Interviewer: The target is a pentapeptide repeat family protein from an unclassified Synechococcus: MAKRIVWLLGVGLALAACSGRARGPSLCVNARQVTAEEVLAAKGKNLSGCQLIGVVLANAKLAGADLGEALVQGGVFLQADLSGANLAGAYVENTAFNGAKLRRANLQKARFPDSSLAEADLTGANLQEADLRRANLRGAILKGAKLEGALTDGETICPDGERGPCRW

The starting design is a 67-residue minibinder: MKPPYSIEFPKNPFTVKEKLAIVQAVYEAKPGETKTKKDDDGKTYTFKDLKISIDGVEVPVEVTPVN

Predicted complex (target, then binder):
């Protein structure tokens, strides 16, 4: 107990800051569209329900951000830090998370049609009931991830590079 | 933040592979440099004068200097 909690609290200073970053009302009322500049400027990082269309947020520091129920279309999050972020229920289409840090992120029930999580670090992430059909997971790190009920099909690229359905 | 340019894609038609190649070409370009990147399918992406072309055809990607 104590050692694992202390380790998590050591890294969790950043995690606690990430949790605090998700506090406050969403930047988006009625699912308005936001620009990459608005996302980067949102210090509280509560973007739940926002529409992110065509945004490029490569290398962005978005740890702990709340993108729950967000619509993300045509984006690029190459190597972005989304550690501890909430993407629960997000609809993510034609979007790249290549090499992104998604450690312990909440992706429950999120959908990723035509999207790439190639080489993403999903260690400890919650992917329960996520829809990964047509997603690219080549080289993704899923150590400790929760995958119960996740959907994959023959158009999914699994972490080993083979076509789905994926065996976890 | 760190990249010298802001990139905005229109709502589709670019694939993930195309978007990644475009972003890499723009981010790797030195000031004033024409940067070319080729993907695994042999498509050539060129960034020059704030414009992107694919196989010599200019595409509607908005690139602006940061600041």

Designer: Every structure and binding outcome here is a computed prediction, not a measurement.

Interviewer: Does the binder mutation L20K damage binding?

Designer: It does; predicted binding suffers badly. L20, in the binder's first helix, rests against target L78, A96 and N98, and with lysine there is no reliable bound arrangement. Burying a charge on this largely nonpolar patch is probably costly.

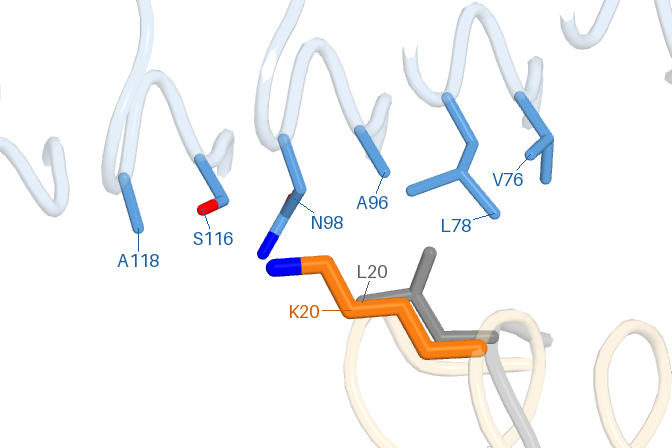
L20K is shown near target L78, A96 and N98, with the old side chain gray, the new one orange and target residues blue. In every panel, a dashed line is a polar contact in that particular model; a bond that most other predictions lack is treated as absent in the text.

Interviewer: Is I7W likely to strengthen binding?

Designer: No, it is predicted to weaken it greatly. I7, on the binder's first strand, lies against target V56. The mutant cannot be placed with confidence, perhaps because tryptophan is too bulky there.

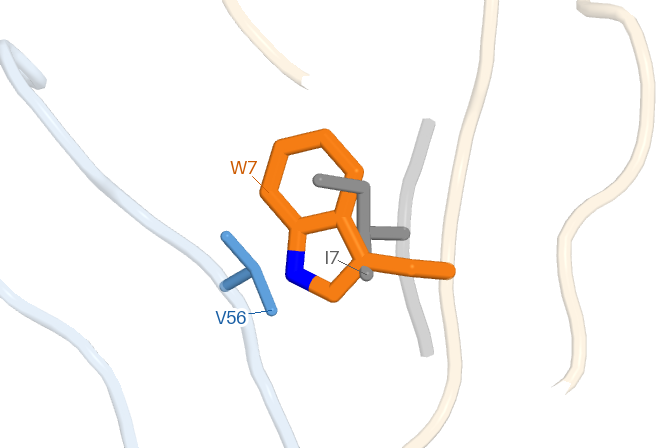
I7W is shown beside target V56.

Interviewer: Is the L20A mutant a stronger binder than the incumbent?

Designer: No, it is modelled as weaker, and its docking is uncertain. Alanine is nonpolar but presumably too short to cover target L78, A96 and N98 as leucine does.

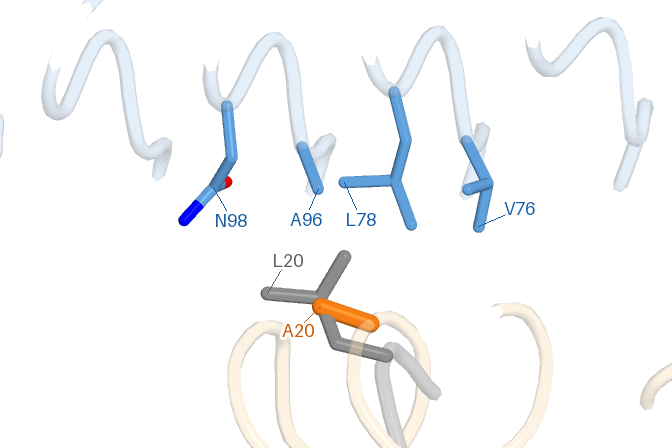
L20A is shown with target V76, L78, A96 and N98.

Interviewer: Is K19R expected to enhance or reduce affinity?

Designer: It is expected to enhance it, and the mutant becomes the incumbent. In the binder's first helix, K19 touches target G74 and V76 and hydrogen-bonds to N94, including its backbone. Arginine instead lies against G74 and bonds to that backbone. Its longer reach and flat, donor-rich tip may suit this target loop better.

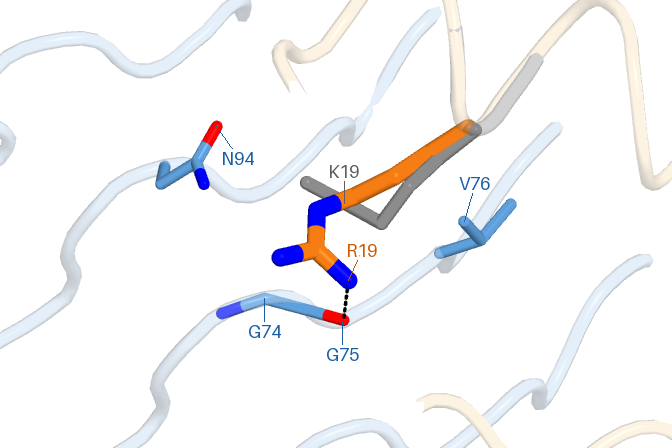
K19R is shown with target G74, V76 and N94.

Interviewer: For binding, is V23W an upgrade or a downgrade?

Designer: A large predicted downgrade. V23 sits on the same helix against target V56 and V76. Tryptophan leaves no convincing complex, suggesting that its rings cannot fit where these small side chains meet.

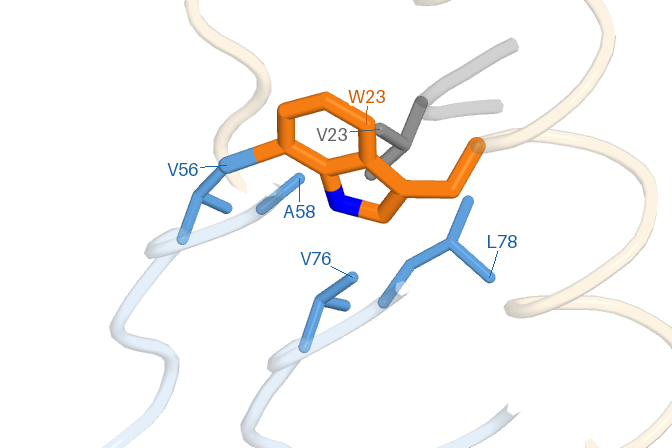
V23W is shown among target V56, A58, V76 and L78.

Interviewer: What does R19Y do to binding strength?

Designer: Computed strength falls sharply. Arginine bonds to the backbone of target G74, whereas the tyrosine mutant has no dependable placement. A rigid, neutral ring probably cannot reach the target's loops as lysine and arginine do.

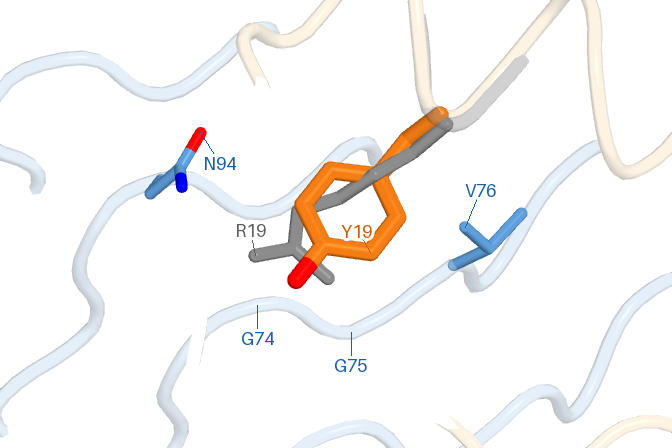
R19Y is shown near target G74, V76 and N94.

Interviewer: Does P13Q damage binding?

Designer: It doesn't; predicted binding is about the same. Neither residue at this binder loop position holds a lasting contact with the target. Binder R19 picks up contact with target V76 without evident benefit, and the mutation is not kept.

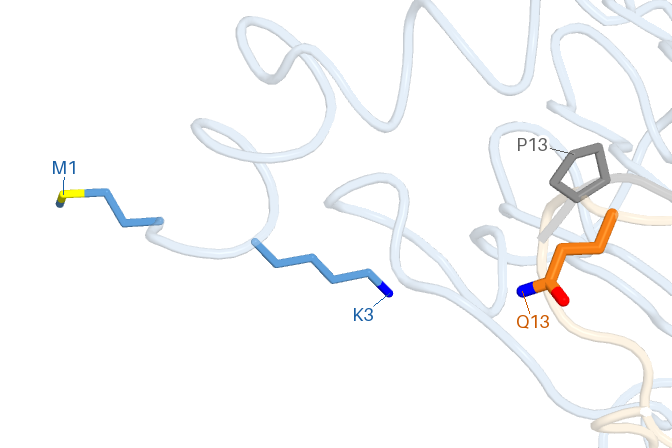
P13Q is shown with target M1 and K3.

Interviewer: Is F14L likely to strengthen binding?

Designer: No, it is predicted to weaken it. F14, in that same loop, hydrogen-bonds through its backbone to target N94. Leucine has the same backbone, yet the mutant's placement is uncertain, so this contact alone doesn't explain the loss.

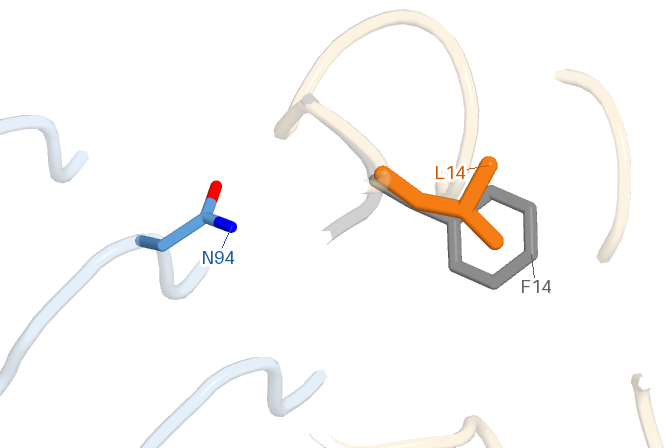
F14L is shown beside target N94.

Interviewer: Is the L20Y mutant a stronger binder than the incumbent?

Designer: No, it is modelled as far weaker. Leucine's fit against target L78, A96 and N98 gives way to an unresolved interface. Tyrosine may be too long and flat for the space.

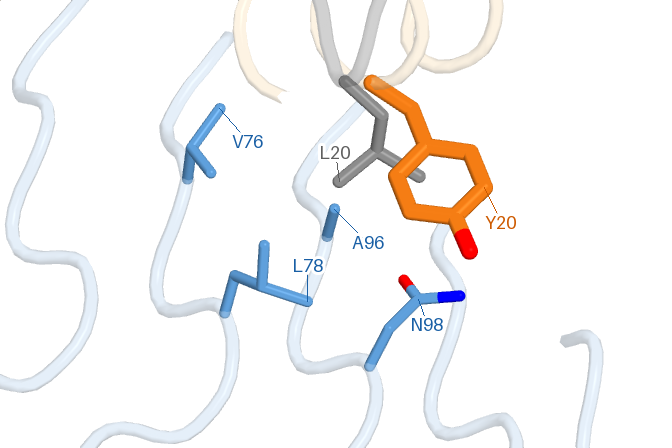
L20Y is shown with target L78, A96 and N98.

Interviewer: Is E8Q expected to enhance or reduce affinity?

Designer: It is expected to enhance it, so it joins K19R in the incumbent. E8, on the binder's first strand, only grazes target G54, while glutamine hydrogen-bonds to the backbones of target I53 and G54. Its amide can donate to backbone carbonyls, which charged glutamate cannot, and that plausibly explains the gain. Binder R19 also gains contact with target V76.

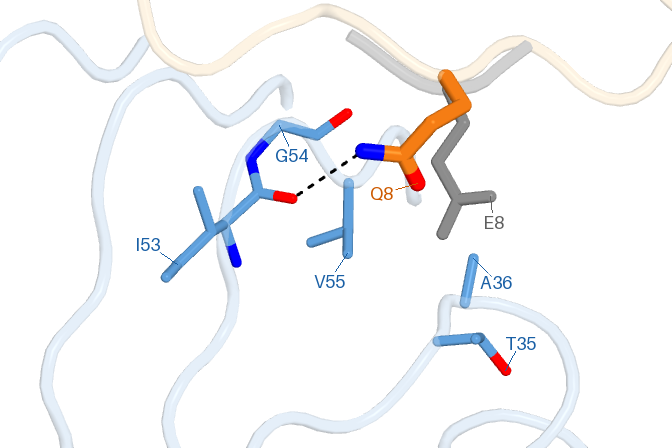
E8Q is shown near target I53, G54 and V55.

Interviewer: Is F9L an upgrade or a downgrade?

Designer: A predicted upgrade, and it is carried forward. In this binder loop, both residues make a backbone-to-backbone hydrogen bond with target G54 and nestle against G54 and V56. Binder R19 loses its contact with target V76. Leucine may fit more comfortably, but the contacts don't explain the improvement.

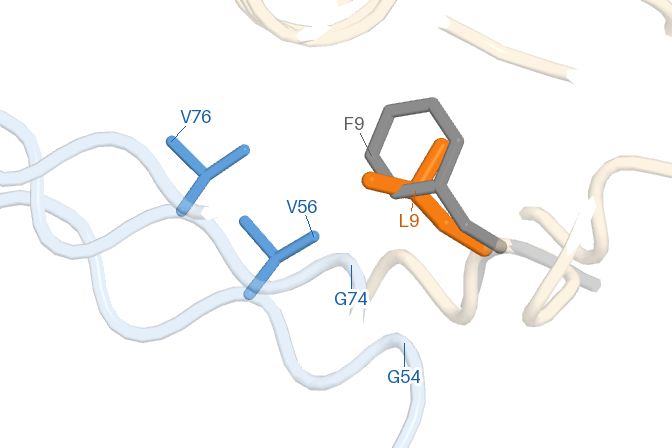
F9L is shown with target G54, V56, G74 and V76.

Interviewer: How does K11V affect binding strength?

Designer: Computed strength decreases. Lysine and valine both touch target I53 from the binder's loop, so the contacts offer no clear cause. Valine's branching next to the backbone might disfavor the loop's shape.

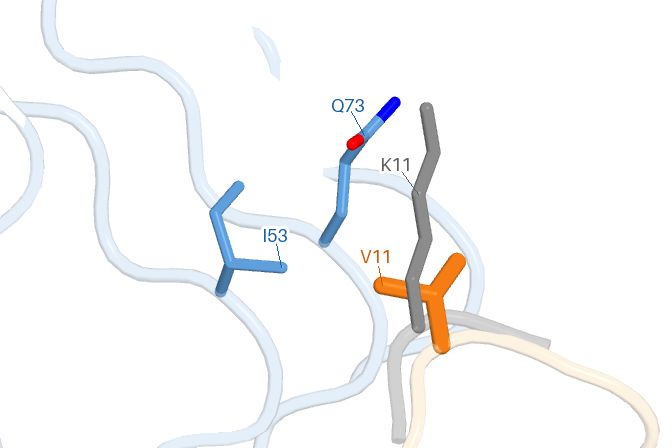
K11V is shown beside target I53 and Q73.

Interviewer: Does L20F damage binding?

Designer: It does; predicted binding suffers greatly. Phenylalanine keeps leucine's contact with target L78 but loses A96 and N98. Together with the lysine, alanine and tyrosine results, this suggests that the site selects for shape as well as nonpolar character.

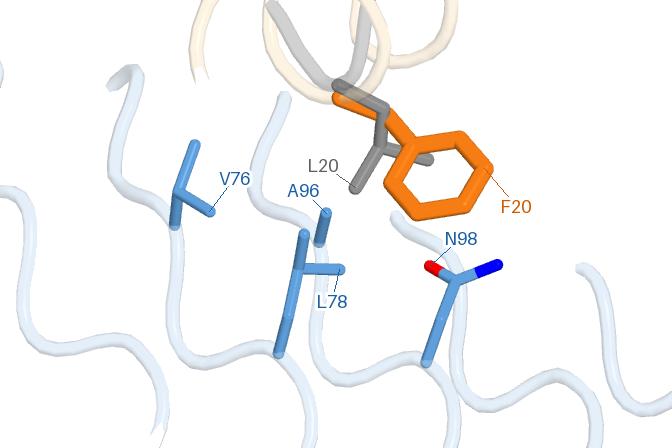
L20F is shown against target L78, A96 and N98.

Interviewer: Is Y27K likely to strengthen binding?

Designer: No, it is predicted to weaken it severely. Y27, farther along the binder's first helix, covers target A58, and with lysine the binding geometry is unclear. A flexible, charged chain is probably a poor substitute for a broad ring over alanine's methyl group.

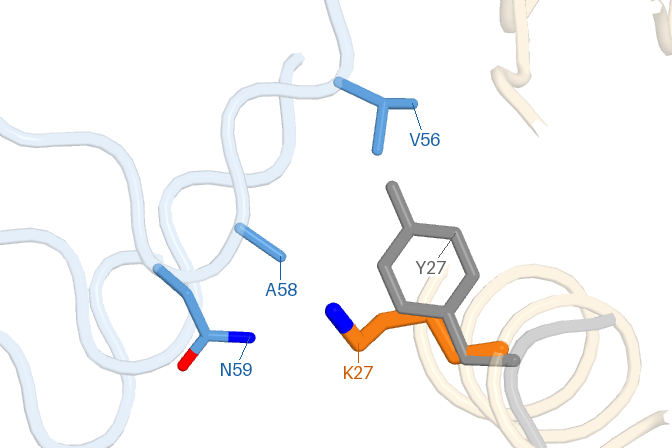
Y27K is shown near target V56, A58 and N59.

Interviewer: With E8Q and F9L now present, is an R19Y mutant stronger than the incumbent?

Designer: No, it is again modelled as far weaker. No trustworthy arrangement replaces the one in which arginine bonds to target G74, so the penalty holds in both backgrounds.

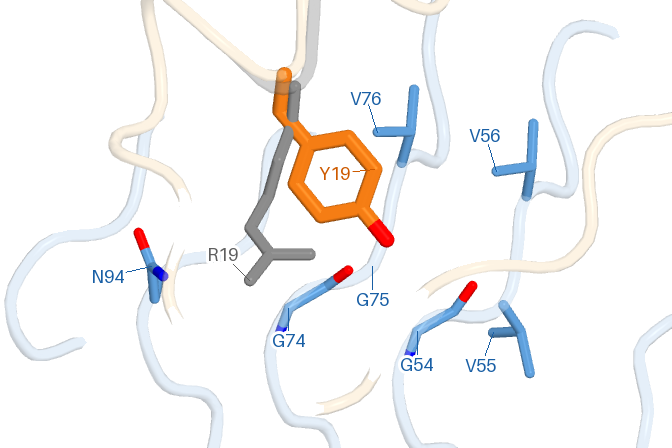
R19Y is shown with target G54, V56, G74, V76 and N94.

Interviewer: Is T15D expected to enhance or reduce affinity?

Designer: It is expected to reduce it greatly. T15, just before the binder's first helix, merely brushes target N94, yet the aspartate mutant has no well-defined docking. So light a contact doesn't explain the loss, though a negative charge may be unwelcome this close to the interface.

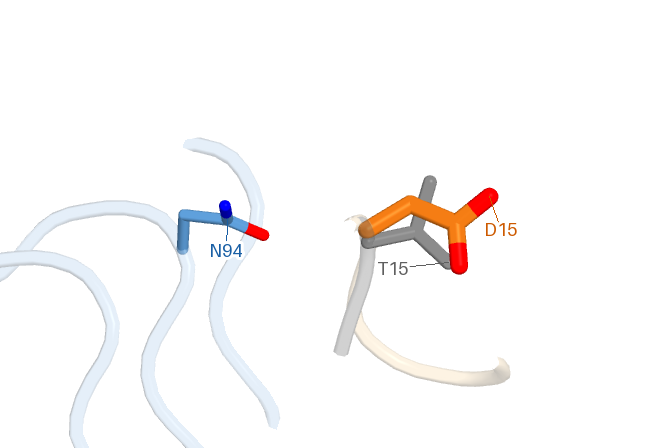
T15D is shown beside target N94.

Interviewer: Is V16H an upgrade or a downgrade?

Designer: A steep predicted downgrade. V16, at the start of that helix, bonds through its backbone to target N94 and tucks against N94, T95 and A96. Histidine leaves the complex in doubt, possibly because its larger, polar ring pushes the helix away.

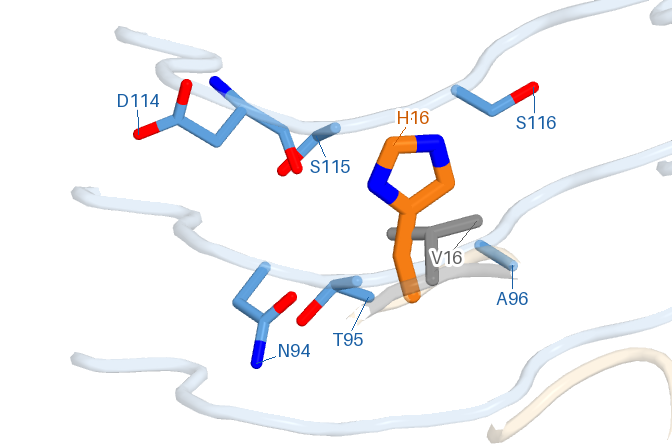
V16H is shown with target N94, T95, A96 and D114 through S116.

Interviewer: What is the impact of L9S on binding strength?

Designer: Computed strength drops sharply. Leucine leans on target G54 and V56, and the serine mutant cannot be positioned reliably. Serine could still offer the backbone bond to G54, so the nonpolar bulk shared by leucine and phenylalanine probably matters.

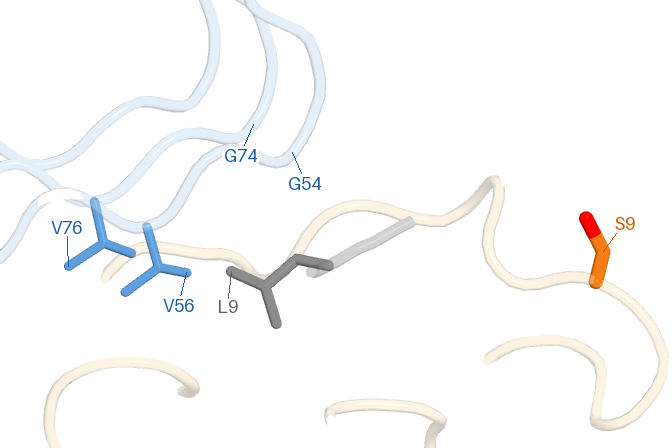
L9S is shown near target G54 and V56.

Interviewer: Which design is best overall?

Designer: The one carrying E8Q, F9L and K19R, which is predicted to bind far better than the start, with a confidently modelled interface: MKPPYSIQLPKNPFTVKERLAIVQAVYEAKPGETKTKKDDDGKTYTFKDLKISIDGVEVPVEVTPVN

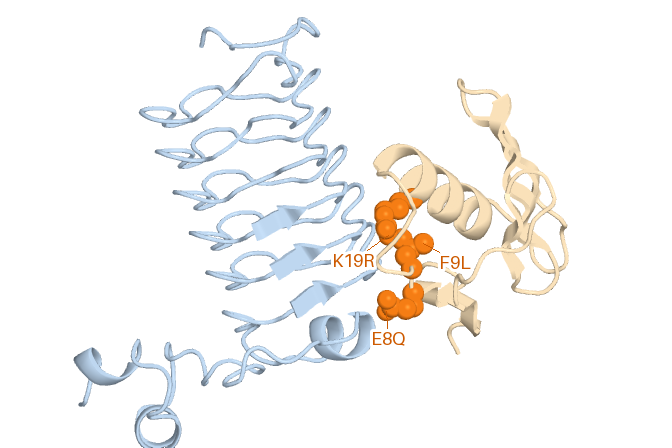
The final complex is shown with the target pale blue, the binder pale orange and the E8Q, F9L and K19R side chains as orange spheres.

Interviewer: What does this target want from a binder?

Designer: The predictions favor closely fitted aliphatic side chains: binder I7 and L9 against target V56, V23 against target V56 and V76, V16 against target N94 through A96, and L20 against target L78, A96 and N98. Rings are preferred at binder Y27, over target A58, and at binder F14.

They also favor hydrogen-bond donors that reach the target's backbone, with binder Q8 meeting I53 and G54, and binder R19 meeting G74. The binder's own backbone bonds to target G54 from position 9 and to target N94 from positions 14 and 16. Binder K11 is preferred to valine beside target I53, while binder S6 bonds to target E37 but is untested.

They disfavor bulky rings at binder positions 7, 16, 19, 20 and 23, very small side chains at 9 and 20, lysine at 20 or 27, and aspartate at 15.